Mutating a minibinder against a flavodoxin-like protein

The target is a flavodoxin-like domain-containing protein from Thermotogae bacteria. Its site combines a largely helical stretch from Met87 to Tyr103 with two loops, one carrying Tyr56, Tyr57 and Glu58, the other running from Trp122 to Lys127.

Target sequence: MKICVIYDTKKNSTKVFSEWIKEDIQQHNIDVDIFKYNEFNNKYDYDLFIIGSPIYYEKPLKGIMKFLEENSSILKEKKTAVFIVCMAQLFGKATEKYIKNHYLRPLEEKVGDLVVESGVFWGWIRKINEKDRDKVKKWVNEIVKKLGD

The starting minibinder has 93 residues and meets the site with its second and third helices.

Starting sequence: MNPKEIEKIKKKIRKLRKKVRKFIKKNGLSQKTYDNIEIVFDETLQFLSMIIEMLENGELTEEEAADIVNNALMTMSNAITFILEEGLEEAAS

Co-folded model of the target and the binder:
């Protein structure tokens, strides 16, 4: 089993979340490659693609979105997981539907119906929160579990 | 963007909060809509207070703060609009 993580980033947070995802996959004894979208090796022989972007001015970054548009036909045939990193603390039930409809949906639409998990994470301005590390570990555990099914 | 400018923005947000509260009452929107709106305003104001503190402590430049604050205001505006529209649909059904 081999997994590919492809991300875009503006600040450091999304890169850190992507590296944590890689580390957690490796702890399951699964091969994983990680690329920023513009450094992707153009090899599609992976069992899962994990796609990540921060939300910046209410949208995923343009670079990763253009990459997904250009590769949508291939990615729609692959199992995927998507995640976003938000800078504002709006993840309560007050905004849950808003975040799904406006932040996650653009990624999900490009990668198709084989999305096994979607994740919403918090970016940092100041410092890393250890609860975020545990949240990522749990999210990766759910992905690996679903791949085993 | 400096702390004084952010304090002026917080004042404008508080004025908007009062207007939105009146809109909710006038249109008979649910307690759930009111509570969700209050969460968005509370979180935004707390976030802006944190940015002021970081500026005063030298942890952010004014350019960095402007970018962060403008991002947060766009999110607040869109979230409020979404919640109020859902509340109006609920009240009409």
């Amino acid at each position: 089993m081999k997994i590919c993580v492809i991300y875009d980033t503006k600040k450091n947070s999304t890169k850190v979340f992507s590296e944590w995802i890689k580390e957690d996959i490796q702890q399951h004894n699964i091969d994983v490659d990680i690329f920023k979208y513009n450094e992707f090796n153009n090899k599609y022989d992976y069992d899962l693609f994990i796609i990540g972007s921060p939300i910046y001015y209410e949208k995923p970054l343009k670079g990763i979105m253009k990459f997904l548009e250009e590769n949508s036909s291939i990615l729609k045939e692959k199992k995927t997981a998507v995640f976003i990193v938000c800078m504002a603390q709006l993840f309560g039930k007050a905004t849950e539907k808003y975040i799904k409809n406006h932040y996650l949906r653009p990624l999900e639409e490009k990668v198709g119906d084989l999305v096994v998990e979607s994740g919403v994470f918090w970016g940092w301005i100041r410092k890393i929160n250890e609860k975020d590390r545990d949240k990522v570990k749990k999210w990766v555990n759910e992905i690996v579990k679903k791949l085993g099914d | 963007m400096n702390p004084k400018e952010i304090e002026k923005i917080k004042k404008k947000i508080r004025k908007l909060r009062k207007k939105v509260r009146k809109f909710i009452k006038k249109n008979g929107l649910s307690q759930k809509t009111y509570d969700n709106i209050e969460i968005v305003f509370d979180e935004t104001l707390q976030f802006l207070s944190m940015i002021i503190e970081m500026l005063e402590n030298g942890e952010l430049t004014e350019e960095e703060a402007a970018d962060i604050v403008n991002n947060a205001l766009m999110t607040m505006s869109n979230a409020i609009t979404f919640i109020l529209e859902e509340g109006l649909e609920e009240a009409a059904s």

All structures and binding outcomes here are computer predictions, not measurements. Each variant adds mutations to the best binder so far, the template, and is compared with it.

The first variant combines M54A and T75K. Binder Met54, in helix 2, rests on target Ile125 and Arg126, while Thr75, in helix 3, hydrogen-bonds to target Glu58 and touches Leu90. Predicted binding is much weaker, with no reliable placement on the target. Alanine may give up useful packing, or lysine may be too long for threonine's space.

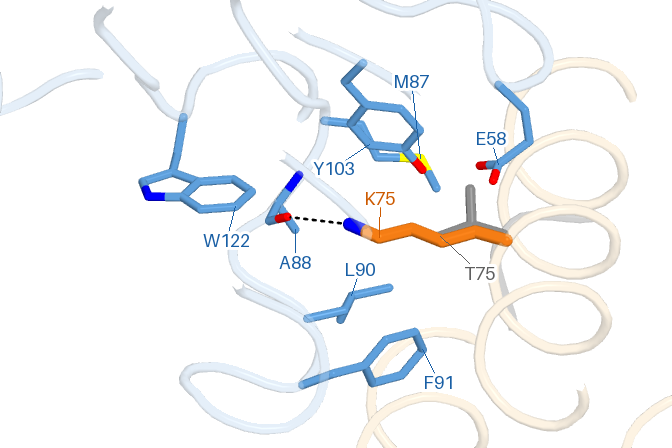
T75K near target Glu58 and Leu90, with the old side chain gray, the new one orange and target residues blue. The close-ups each come from a single predicted structure, whose polar contacts are dashed; a bond that most other predictions lack is treated as absent in the text.

Next come I51M and D67N. Binder Ile51 grazes target Ile125, and Asp67 hydrogen-bonds to target Tyr56 and Tyr57. The pair is predicted to bind worse. Met51 adds no packing and Asn67 only brushes Tyr57, so the lost hydrogen bonds may contribute.

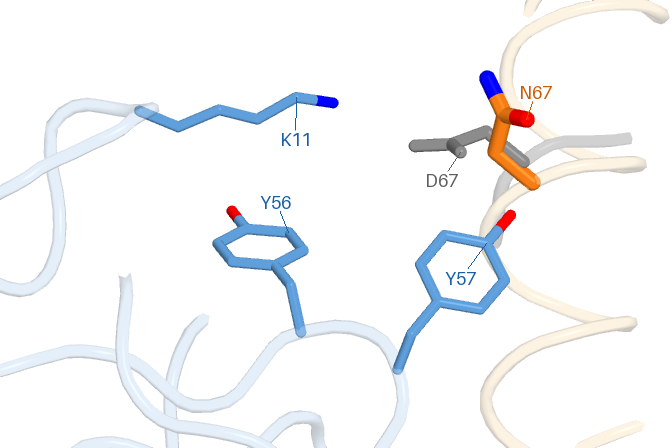
D67N beside target Tyr56 and Tyr57.

N36H changes a helix 2 residue lying against target Ala94, and L60F a loop residue just reaching target Ile125. Together they are predicted to be harmful. His36 keeps its contact and Phe60 settles onto Ile125, but binder Met54 loses target Arg126, perhaps displaced by the new ring.

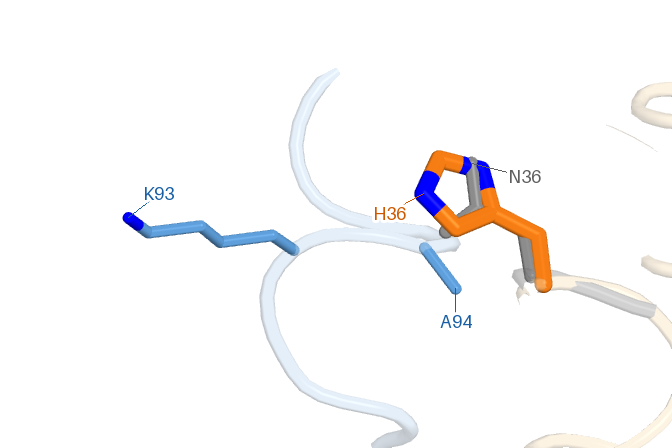
N36H near target Lys93 and Ala94.

Another variant carries N36V, E59A, D67T and N71Y. Binder Asn36 meets target Ala94, Glu59 skims Arg126, and Asp67 and Asn71 hydrogen-bond to the target's tyrosine loop, Asn71 through the Tyr57 backbone. It is expected to be a far weaker binder, and no dependable complex emerges. Tyrosine may be unable to reproduce the amide's backbone bond.

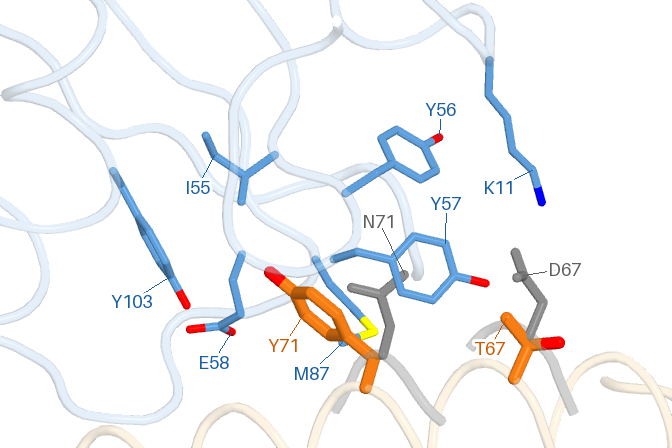
N71Y and D67T near target Tyr56, Tyr57 and Glu58.

F47I, D67G, I68A and A79L shrink three side chains and enlarge one. Binder Phe47 and Ile68 sit on target Ile125, Asp67 bonds to the tyrosines, and Ala79 lightly touches target Thr95 and Tyr98. The set is predicted to be tolerated, with no gain, so the template stays. Ile47 leaves Ile125 and Gly67 loses the hydrogen bonds, but Ala68 keeps its contact. Leu79 fills in against Thr95 and Tyr98, and binder Glu64 pairs with target Lys11, possibly compensating.

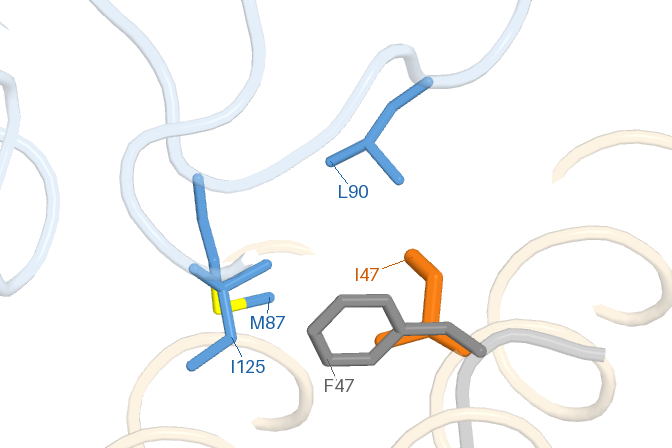
F47I among target Met87, Leu90 and Ile125.

E43W and I83R alter binder residues in faint contact with the target, Glu43 with Gln89 and Leu90, and Ile83 with Ala94. The result is predicted to be very damaging, leaving the binding arrangement uncertain. Light contact need not mean spare room, and either large side chain could crowd the target's helices.

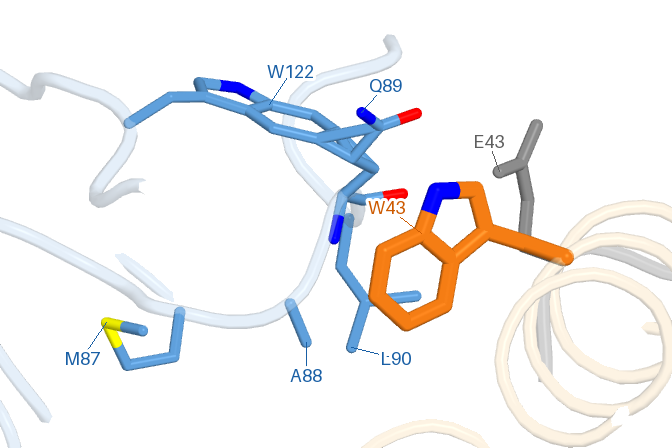
E43W near target Gln89 and Leu90, with the variant laid onto the template's pose.

I51F comes with F82M. Binder Ile51 is at the fringe of target Ile125, while Phe82, in helix 3, nestles against target Lys97, Tyr98 and His102. Predicted binding is far weaker, without a trustworthy pose. Flexible methionine may be a poor substitute for a flat ring among aromatic neighbors, though Phe51 could also be responsible.

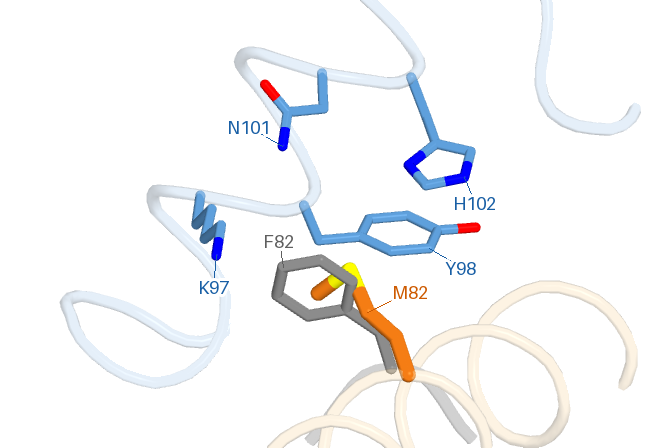
F82M beside target Lys97, Tyr98 and His102.

F82L changes that same ring, alongside E43Q at the edge of target Gln89 and Leu90. This variant is predicted to bind much worse and finds no convincing fit. Leucine is hydrophobic too, which suggests that shape matters at position 82, though Gln43 may share the blame.

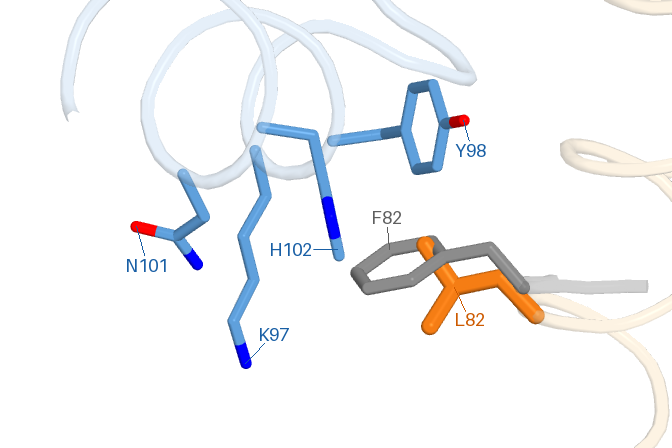
F82L beside target Lys97, Tyr98 and His102.

V40D, D67E, N78D and F82Y follow. Binder Val40 grazes target Thr95, Asp67 bonds to the tyrosine loop, Asn78 hydrogen-bonds to target Glu58, and Phe82 adjoins Tyr98. The combination is predicted to be highly harmful, and its placement is unresolved. Asp78 would put a negative charge beside Glu58, so tyrosine at 82 cannot be judged separately.

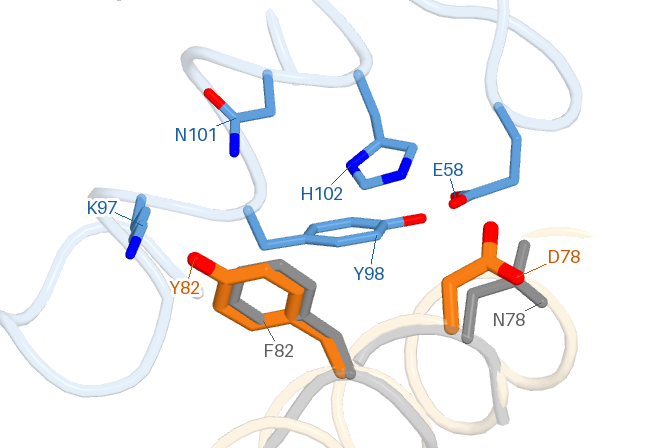
F82Y and N78D near target Glu58, Tyr98 and His102, with the variant laid onto the template's pose.

The next set is E53W, N70F, N71L and N78R. Binder Glu53 has no lasting target contact, Asn70 leans on target Tyr57, Asn71 bonds to its backbone, and Asn78 bonds to Glu58. Predicted binding drops sharply, with no credible docking. Leucine cannot make the side-chain hydrogen bond, and the larger residues may crowd this loop.

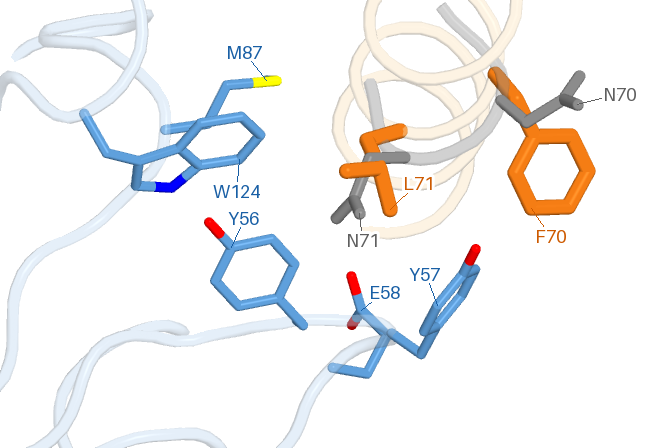
N71L and N70F near target Tyr56, Tyr57 and Glu58.

N36V, F47M, M54W and F82Q span the interface. Binder Asn36 touches target Ala94, Phe47 and Met54 share Ile125, and Phe82 lies by Lys97, Tyr98 and His102. The variant is expected to be a much weaker binder. Val36 keeps Ala94 and Met47 adds target Met87 and Leu90, but Trp54 loses Arg126, Gln82 loses Lys97, and binder Asp67 leaves Tyr56. These losses plausibly outweigh the added packing.

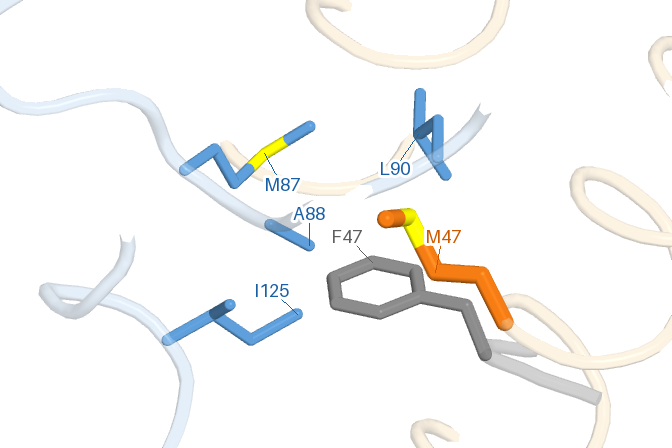
F47M among target Met87, Leu90 and Ile125.

E43L, F47E, N71Q and E89A arrive together. Binder Glu43 skims target Gln89 and Leu90, Phe47 covers Ile125, Asn71 bonds to the Tyr57 backbone, and Glu89 makes no regular contact. They are predicted to be harmless, but no improvement on the template. Leu43 meets target Gln89, and Glu47 trades Ile125 for Trp124. Gln71 keeps the backbone bond while reaching target Tyr56 and Met87, perhaps offsetting the missing ring.

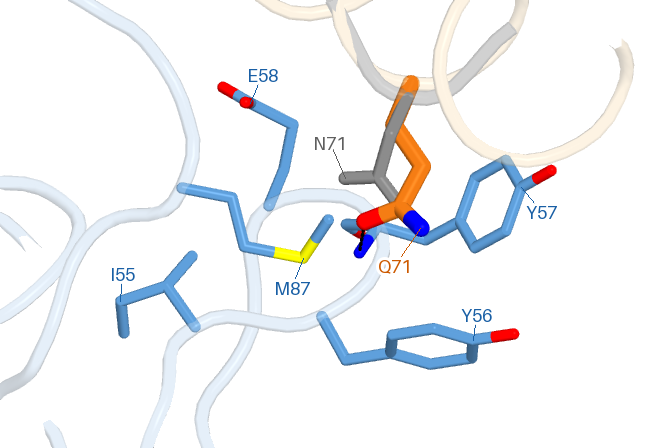
N71Q near target Tyr56, Tyr57 and Met87.

N71Q, again at the Tyr57 backbone, is now paired with E43G, which removes the side chain near target Gln89 and Leu90. Predicted binding is stronger, and this becomes the template. Gln71 retains the hydrogen bond and lies against both tyrosines, although binder Asp67 lets go of Tyr56. Gly43 just reaches target Phe91. The longer amide may fit better, or removing glutamate may ease the approach to a hydrophobic patch.

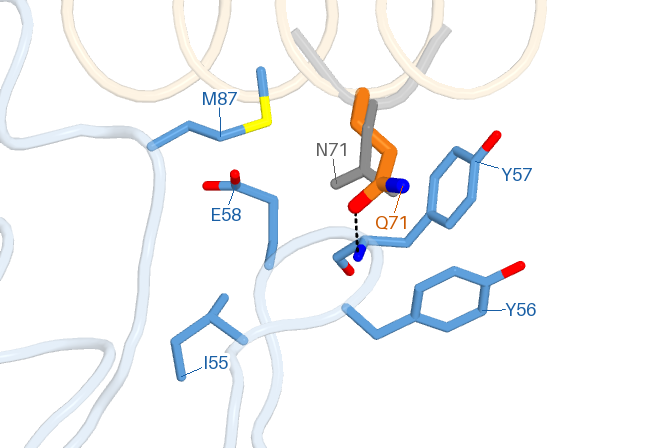
N71Q near target Tyr56, Tyr57 and Glu58.

On this template, V40W replaces a valine resting on target Phe91, and I83N an isoleucine grazing target Ala94. The pair is predicted to be damaging. Trp40 spreads over Phe91, Thr95 and Tyr98, but Asn83 loses contact, and binder Asn36, Ile39 and Thr75 each give up some packing. The large ring may be nudging its neighbors away.

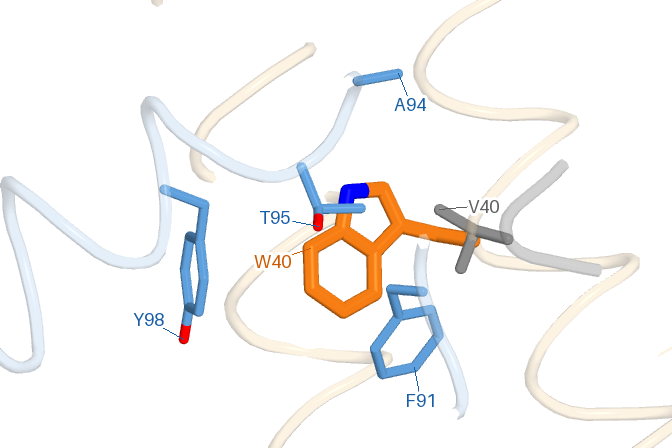
V40W near target Phe91, Thr95 and Tyr98.

I39V trims a binder residue lying on target Phe91 and Ala94, while S77T changes one with no persistent target contact. This is predicted to be advantageous, and both enter the template. Val39 keeps both partners and Thr77 stays clear. Binder Phe47 gains target Trp122 and Ala72 gains Met87, while Thr75 loses packing on Glu58, hinting at a subtle reseating of the helices.

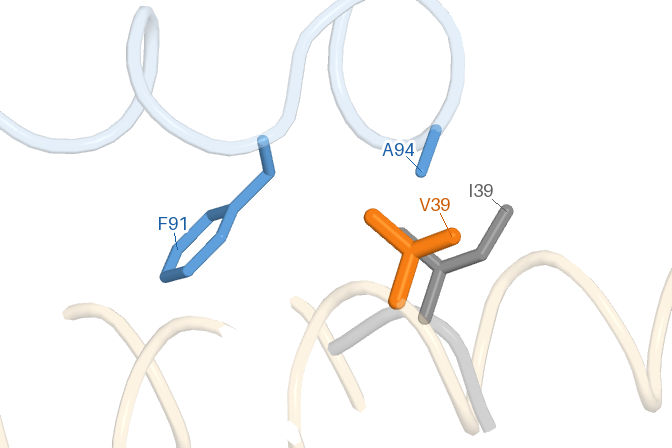
I39V against target Phe91 and Ala94.

Q31R, F47Y, L55V and E56K all fall in helix 2. Only Phe47 consistently touches the target, at Met87, Leu90, Trp122 and Ile125. The variant is predicted to bind better and becomes the template. Tyr47 keeps all but Trp122, and the other three remain out of contact. Binder Glu64 gains a salt bridge to target Arg126, Asp67 packs against Tyr57, and Thr75 against Met87. These may help, but the contacts do not reveal which mutation matters.

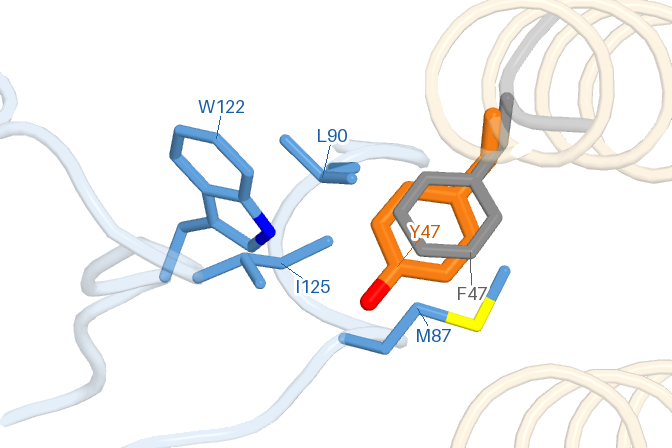
F47Y among target Met87, Leu90, Trp122 and Ile125.

Then come G43M, E64K, D67L and I83A. Binder Gly43 and Ile83 skim target Phe91 and Ala94, Glu64 pairs with Arg126, and Asp67 hydrogen-bonds to Tyr57. Predicted binding is far weaker, with no clear bound arrangement. Lys64 would turn attraction to Arg126 into repulsion, a plausible cause among several.

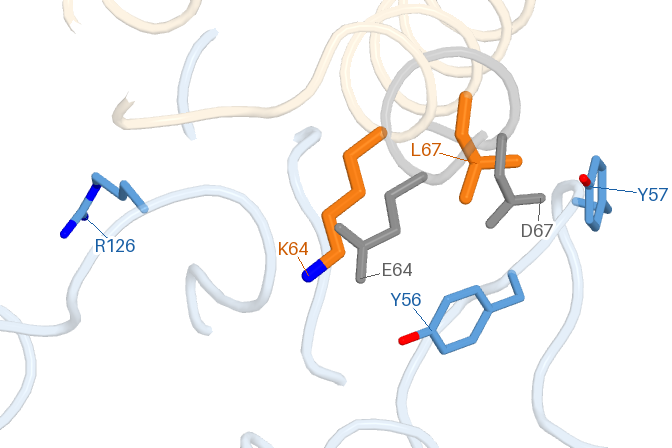
D67L and E64K near target Tyr56, Tyr57 and Arg126.

V40D and F82D put acids where binder Val40 meets target Phe91 and Phe82 meets Lys97, Tyr98 and His102. They are predicted to be severely damaging, and no reliable complex forms. Pressing charges against aromatic surfaces is probably costly, even with Lys97 nearby.

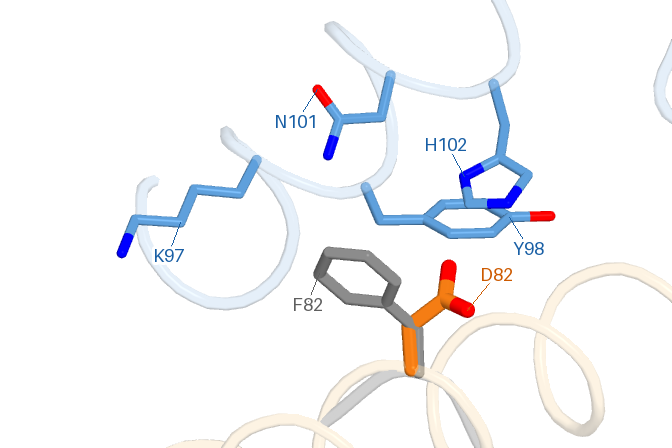
F82D near target Lys97, Tyr98 and His102, with the variant laid onto the template's pose.

The best design carries Q31R, I39V, E43G, F47Y, L55V, E56K, N71Q and S77T. It is predicted to bind far better than the start, with a confidently modelled interface.

Final sequence: MNPKEIEKIKKKIRKLRKKVRKFIKKNGLSRKTYDNIEVVFDGTLQYLSMIIEMVKNGELTEEEAADIVNQALMTMTNAITFILEEGLEEAAS

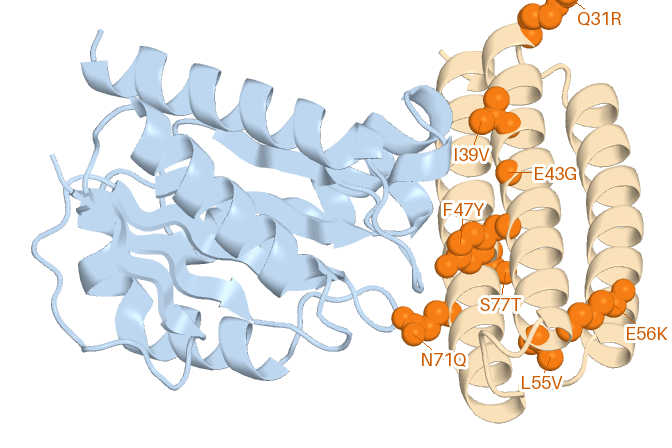
The final complex, with the target pale blue, the binder pale orange and side chains that differ from the start as orange spheres.

The predictions favor a hydrophobic center with well-matched polar partners around it. Keep binder Phe82 against target Lys97, Tyr98 and His102: every variant replacing it is predicted to bind much worse, although none changes it alone. Valines at binder positions 39 and 40 suit target Phe91, with glycine nearby at 43. Binder Tyr47, Met54, Leu60 and Ile68 surround target Ile125, though position 47 accepts other side chains in some combinations.

At the target's tyrosine loop, the predictions favor an amide at binder position 71, glutamine in the best design, to bond with the Tyr57 backbone. Binder Thr75 and Asn78 supply neutral hydrogen bonds to target Glu58, while Asp67 bonds to Tyr57 but is not indispensable. Binder Glu59, Glu64 and Glu86 complement target Lys127, Arg126 and Lys97. Avoid acids at binder positions 40, 78 and 82, a positive charge at 64, and bulk that wins contacts at its neighbors' expense.